Biochemist: Which surface does this nanobody cover on its target, a response regulator transcription factor from Burkholderiales? Here are the sequences.

Target: MPPAYRIAVVESDDLMRQLIVQWLAEAGHTVTVAQPGTLAGLQVDLVIANVSSPRSAAPLVRRLKALQHVPLIVLSARLGRGQGTSAPLIGQLGAAAVLPKPFTHGELMQAVETAMG

Starting nanobody: QVQLVESGGGLVQAGGSLRLSCAASGRTSSIYIMGWFRQAPGKEREIVGAIFWLTGSTYYADSVRGRVTISRDYAQNTVYLQMNSLKPEDTAVYYCAAISGGEVGPFKSPESYNYWGQGTQVTVSS

Here is the predicted structure of the unmutated complex.
Amino acid sequence: MPPAYRIAVVESDDLMRQLIVQWLAEAGHTVTVAQPGTLAGLQVDLVIANVSSPRSAAPLVRRLKALQHVPLIVLSARLGRGQGTSAPLIGQLGAAAVLPKPFTHGELMQAVETAMG
Amino acid sequence: QVQLVESGGGLVQAGGSLRLSCAASGRTSSIYIMGWFRQAPGKEREIVGAIFWLTGSTYYADSVRGRVTISRDYAQNTVYLQMNSLKPEDTAVYYCAAISGGEVGPFKSPESYNYWGQGTQVTVSS
């Protein structure tokens, strides 16, 4: 049986958020829908967060530093595959993976496995 | 908060069909999953199926697969359980349940659901 994780999801787009929640719940994970301001109080194993711009990343960086040793998967339409105008911020976040949007079910599951691995 | 009201239960002969409804009201914008559960006398509550509210994806337990369909009317915040080819072992109280709010636990487990209807009796005679 694969391990079940507690995963926080930060995504403001309703349909994308529910799809992510659906896929993670189907895999047996417990999912907490969060915002950057609520992350620090959570007991989670992994954070999956949308980053739409460098400016929106700053509150996330601050909250993730409070969660020491919790890996991060970044979702973004703006980071592009293999292109990172926000690459320095991703390095500062210590991201375990970056998933450009759109991504598949398999790409999300692989990113979770890699981040927890 | 979320309120759930089931309807449509009753007596039906084996081989028949029945459609249950569950109307959700209150703060329905935070619903992630609606589930149908059943509990026969002397047995534990078991999942019948579930629907992911925004995407419409469905899950069905093996014991009912192929005989039930869950659908939703998103505009009216109502979920349906269509049951066909009913058998006496389908006799139970059927419950509508919701996972709503910020935490979505394992959806096959009744403990993950934080809102429940009062249930509607389904009796299948032979």

Structural biologist: It covers a helix, roughly target residues 15 to 26, and the neighboring strand, 30 to 33. CDR1 and CDR2 meet the helix, while CDR3 runs along the strand. Numbering is sequential along each chain, with no antibody scheme. All structures here are predicted, and every change in binding is a computer model's assessment of them, not a measurement.

Biochemist: The opening round changes the binder's Y to D at position 32 and G to N at position 102. What happens?

Structural biologist: The variant is far inferior by the score. In CDR1, Y32 hydrogen-bonds to the target's R17 and rests against Q18 and V21; in CDR3, G102 pairs with the backbone of target V33. The variant has no reliable pose. Losing the ring may hurt, but either edit could be responsible.

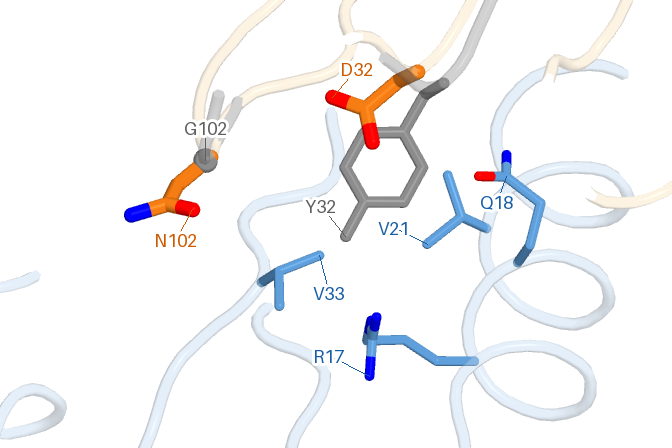
Y to D at position 32 and G to N at position 102 near target R17, Q18, V21 and V33, with old side chains gray, new ones orange and target residues blue. Only one of the repeated predictions is pictured each time, with dashes for its possible hydrogen bonds; a bond that most other predictions lack is treated as absent in the text.

Biochemist: What about G to L at position 102, alone?

Structural biologist: That is superior by the score and becomes the baseline. L102 keeps the backbone hydrogen bond to target V33 and adds side-chain contact with it. Burying nonpolar surface where glycine offers none probably explains the gain.

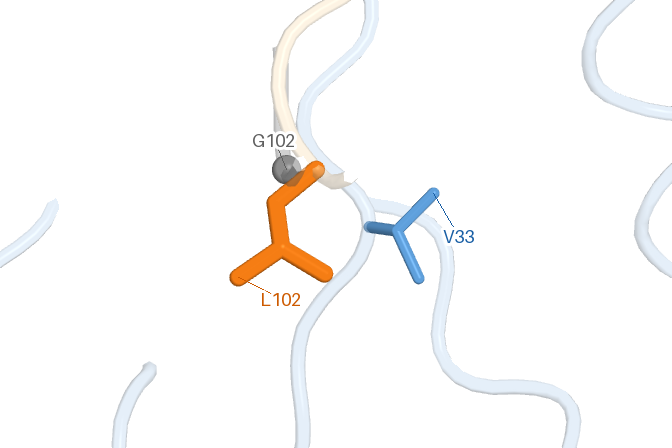
G to L at position 102, beside target V33.

Biochemist: And F to N at position 52, in CDR2?

Structural biologist: By the score it is far inferior. F52 lies against the target's Q22 and E26, and with asparagine the model cannot place the binder confidently. This edit stands alone, so I infer that the broad nonpolar ring matters even against polar residues, whose side chains have carbon stretches to cover.

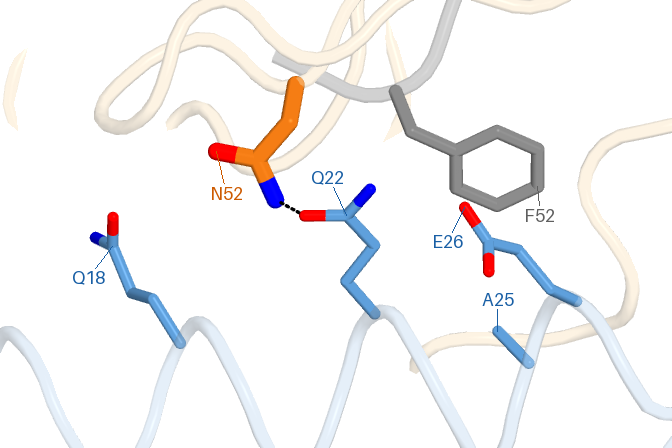
F to N at position 52, with target Q18, Q22, A25 and E26.

Biochemist: Suppose we take Y to L at position 32 with F to H at position 52?

Structural biologist: Far inferior again. Y32 and F52 cover the target helix from R17 to E26, and no trustworthy pose remains without them. Leucine lacks the flat face and histidine is smaller and more polar, though their effects cannot be separated.

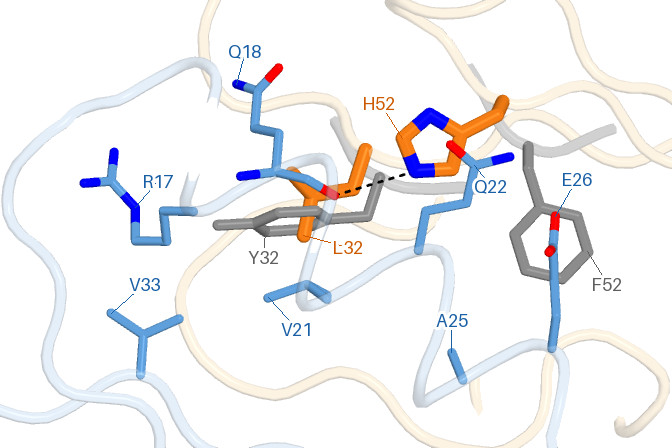
Y to L at position 32 and F to H at position 52, facing target R17, Q18, V21, Q22, A25, E26 and V33.

Biochemist: How does W to H at position 53 fare with G to N at position 105?

Structural biologist: It is inferior by the score. The binder's W53 has no consistent contact, and H53 only grazes target Q18 and Q22. Position 105 brushes target T30 either way. Binder Y32 loses its hydrogen bond to R17, but these contacts give no firm explanation.

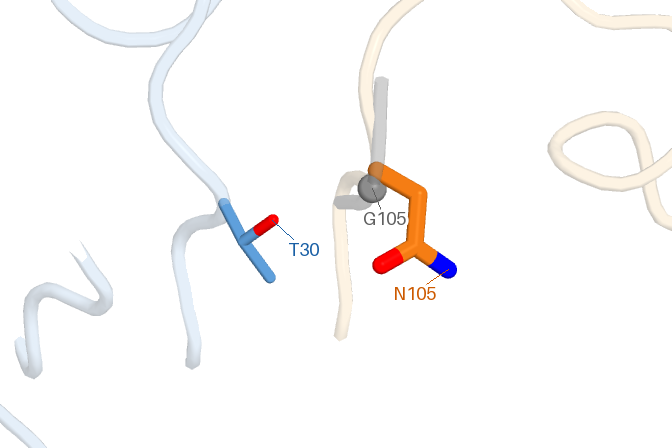
G to N at position 105, near target T30.

Biochemist: Next come L to Y at position 54 and L to I at position 102.

Structural biologist: The score is about level, so the baseline stays. Y54 covers target L15, Q18 and L19 as leucine does, and I102 keeps the contacts with V33. The backbones of binder residues 32, 53 and 54 gain hydrogen bonds to target Q22, with no net benefit.

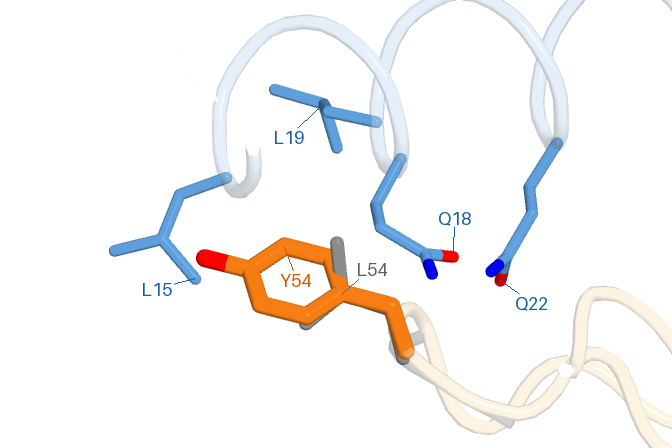
L to Y at position 54, among target L15, Q18, L19 and Q22.

Biochemist: What of S to Q at position 29 and F to W at position 107?

Structural biologist: The pair is superior by the score, and both edits carry forward. Position 29, in CDR1, bonds to target Q18 through its backbone before and after. In CDR3, F107 hardly reaches target A25, whereas W107 presses against it and hydrogen-bonds to its backbone. An indole has the reach and the NH donor that phenylalanine lacks, making it the likelier contributor, though it is not isolated.

Elsewhere, binder P106 settles onto target T30, and the W53 backbone bonds to Q22. Y32 gives up its bond to R17, which therefore seems dispensable.

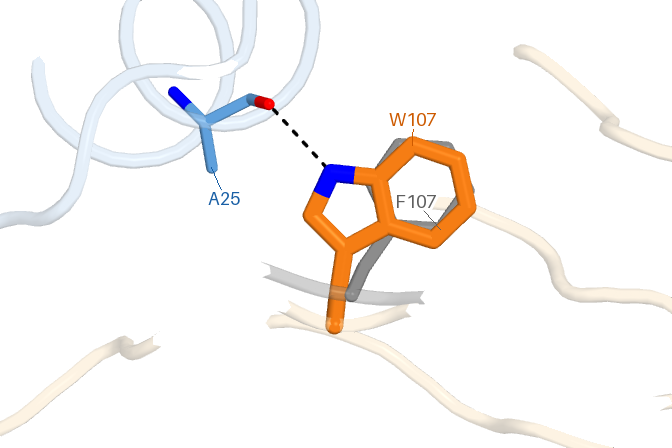
F to W at position 107, beside target A25.

Biochemist: Now I to Y at position 31, with Y to L at position 32?

Structural biologist: By the score, that is inferior. Position 31 stays peripheral. Y32 spans target Q18, V21 and Q22, while L32 packs only against Q18, with a backbone bond to Q22. Binder Q29, W53 and E103 also lose hydrogen bonds. Leucine may cover too little of the helix.

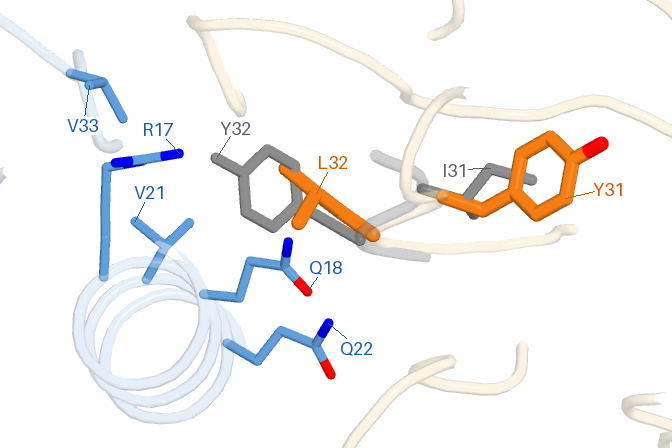
I to Y at position 31 and Y to L at position 32, with target R17, Q18, V21, Q22 and V33.

Biochemist: And W to S at position 53 plus T to V at position 55?

Structural biologist: This variant is superior by the score and takes over as the baseline. Both CDR2 positions keep their backbone bonds to target Q22. S53 adds a side-chain bond to it, and V55 nestles against Q22 and W23. Valine resembles threonine with a methyl replacing the hydroxyl, which plausibly suits the target's tryptophan. The credit belongs to the pair.

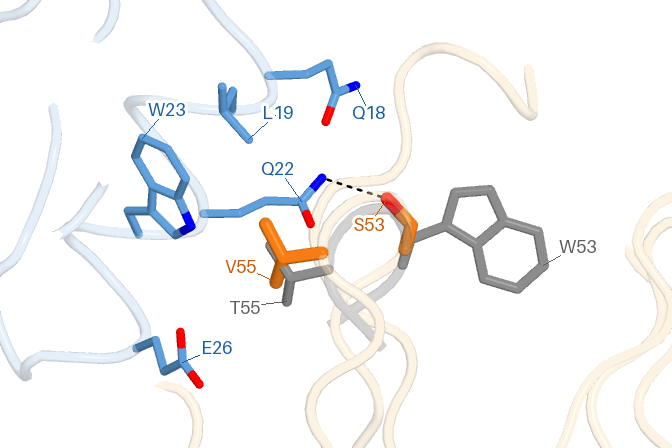
W to S at position 53 and T to V at position 55, by target Q18, L19, Q22, W23 and E26.

Biochemist: Where do Y to W at position 32 and S to A at position 57 leave us?

Structural biologist: With a design far inferior by the score. W32 retains target Q18 and V21 but trades Q22 for V33. Alanine lacks the hydroxyl that binder S57 uses to bond to target E26. Binder Q29, V55 and E103 lose contacts too, so the larger ring may shift the fit, although the missing hydroxyl could matter as much.

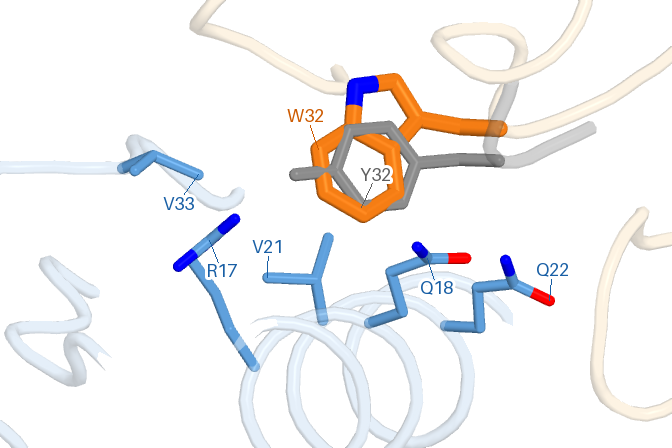
Y to W at position 32, amid target R17, Q18, V21, Q22 and V33.

Biochemist: What follows from F to E at position 52 and E to N at position 103?

Structural biologist: A far inferior result. In the baseline, F52 covers target Q22, A25 and E26, and E103 lies against target T32 and hydrogen-bonds to it. The variant's placement is uncertain. Removing the ring and putting an acid near E26 both look unfavorable, but the edit at 103 may contribute.

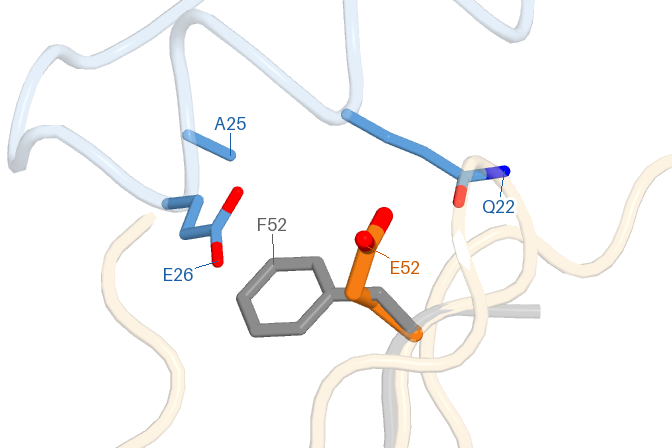
F to E at position 52, laid onto the earlier design's pose, near target Q22, A25 and E26.

Biochemist: How about G to Y at position 101 and G to D at position 105?

Structural biologist: The score rates that far inferior. These CDR3 glycines only skim target V33 and T30, yet replacing them leaves no credible pose. The contacts do not explain it; perhaps the loop needs glycine's flexibility or small size.

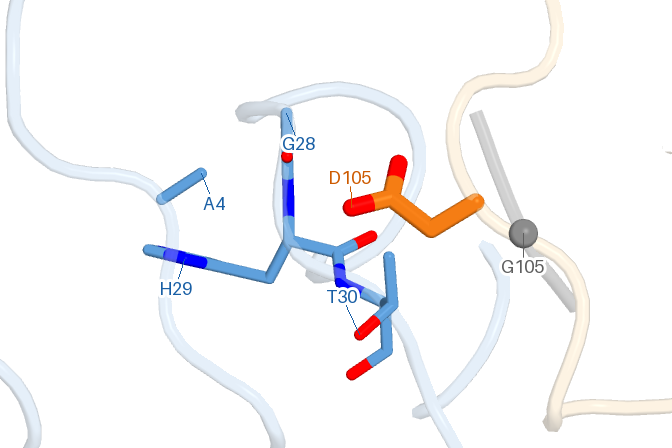
G to D at position 105, laid onto the earlier design's pose, with target A4, G28, H29 and T30.

Biochemist: Then L to A at position 54 and V to Y at position 55?

Structural biologist: That round comes out far inferior by the score. A54 touches target Q18 and Q22 but leaves L15 and L19. Y55 reaches L19 while abandoning Q22 and W23. Binder Y32, F52 and S53 also lose contacts, and new bonds from Y32 to R17 and S57 to Q22 do not compensate. Tyrosine may be too bulky for valine's spot.

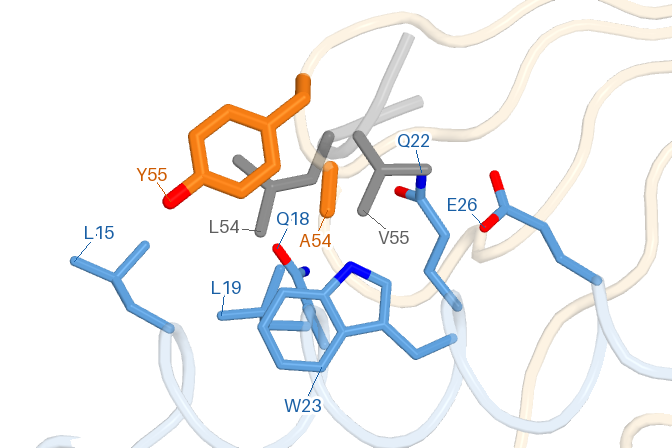
L to A at position 54 and V to Y at position 55, against target L15, Q18, L19, Q22, W23 and E26.

Biochemist: What do L to I at position 102 and E to W at position 103 do?

Structural biologist: They leave the score essentially unchanged, and neither is kept. I102 holds the backbone bond to target V33 without leucine's packing. W103 loses the hydrogen bond to T32 and only skims the strand. This suggests the backbone pairing matters more than those side-chain contacts.

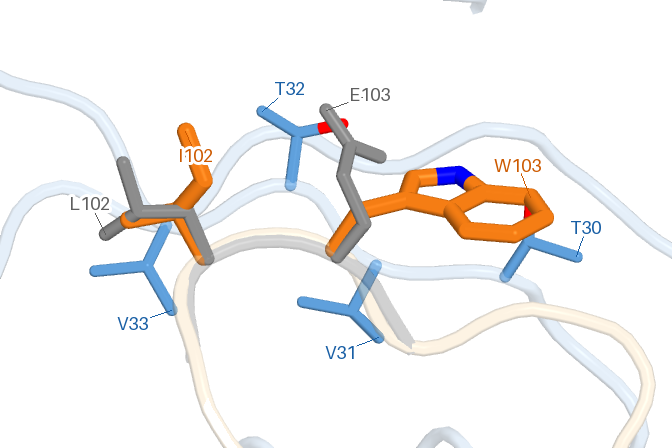
L to I at position 102 and E to W at position 103, along target T30, V31, T32 and V33.

Biochemist: And S to G at position 53 with L to Q at position 54?

Structural biologist: Inferior by the score. G53 loses serine's hydrogen bonding to target Q22. Q54 keeps Q18 and the backbone bond to Q22 but lets go of L15 and L19, while binder Y32 regains R17. Glycine may loosen the loop, though that is only an inference.

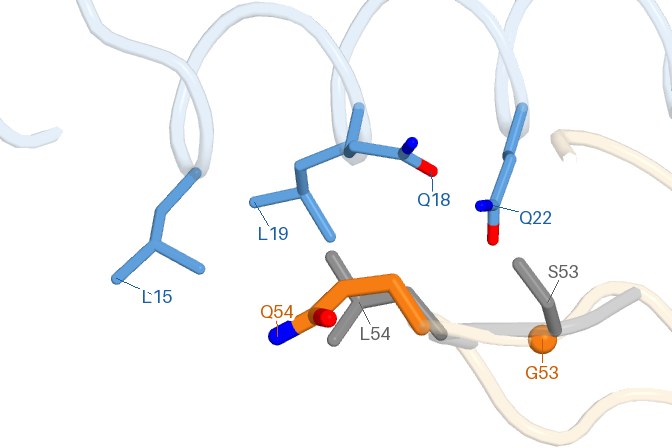
S to G at position 53 and L to Q at position 54, near target L15, Q18, L19 and Q22.

Biochemist: What about F to Y at position 52 and V to G at position 55?

Structural biologist: By the score, the variant is far inferior. F52 and V55 together cover target Q22, W23, A25 and E26, and the edited binder finds no dependable pose. The added hydroxyl may fit poorly, or losing valine may be enough.

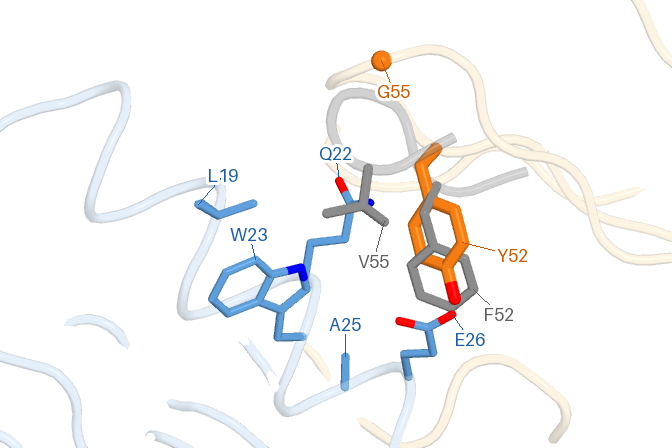
F to Y at position 52 and V to G at position 55, with target L19, Q22, W23, A25 and E26.

Biochemist: And S to V at position 53 with L to N at position 54?

Structural biologist: That roughly ties by the score, so the baseline stands. V53 keeps only the backbone bond to target Q22. N54 leaves L15 and L19, but lies against Q18 and Q22 and adds a side-chain bond to Q22, possibly offsetting the losses. Neither serine at 53 nor a nonpolar residue at 54 appears essential.

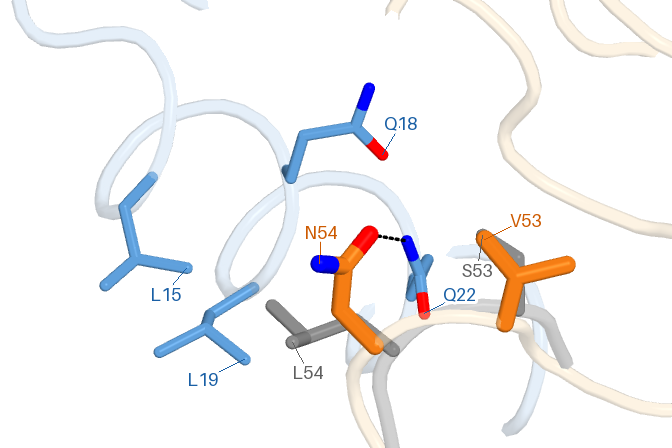
S to V at position 53 and L to N at position 54, beside target L15, Q18, L19 and Q22.

Biochemist: Which design is best overall?

Structural biologist: The baseline carrying Q29, S53, V55, L102 and W107. It is far superior to the start by the score, and its predicted interface is confident.

Its sequence: QVQLVESGGGLVQAGGSLRLSCAASGRTQSIYIMGWFRQAPGKEREIVGAIFSLVGSTYYADSVRGRVTISRDYAQNTVYLQMNSLKPEDTAVYYCAAISGLEVGPWKSPESYNYWGQGTQVTVSS

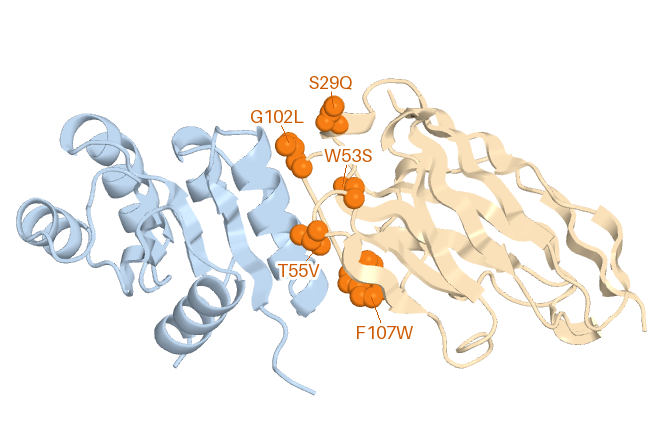
The whole final complex, with the target pale blue, the binder pale orange and side chains that differ from the start as orange spheres.

Biochemist: So what does this target want from a binder?

Structural biologist: On the helix, the predictions favor binder F52 over target Q22, A25 and E26, and Y32 over Q18, V21 and Q22. Every variant replacing either ring fares worse, though only asparagine at 52 is tested alone. Target Q22 is the hub for backbone hydrogen bonds from binder positions 53 to 55. Serine at 53 with compact, nonpolar valine at 55 suits it, position 54 allows some variety, and S57 offers a hydroxyl to target E26.

Along the strand, they favor backbone pairing from binder 102 and 104 to target V33 and V31, with a nonpolar side chain such as leucine at 102. Nearby, tryptophan at 107 reaches target A25. They argue against small or polar residues at 52 and, less certainly because those edits come in pairs, against replacing Y32, putting tyrosine or glycine at 55, or filling in the glycines at 101 and 105.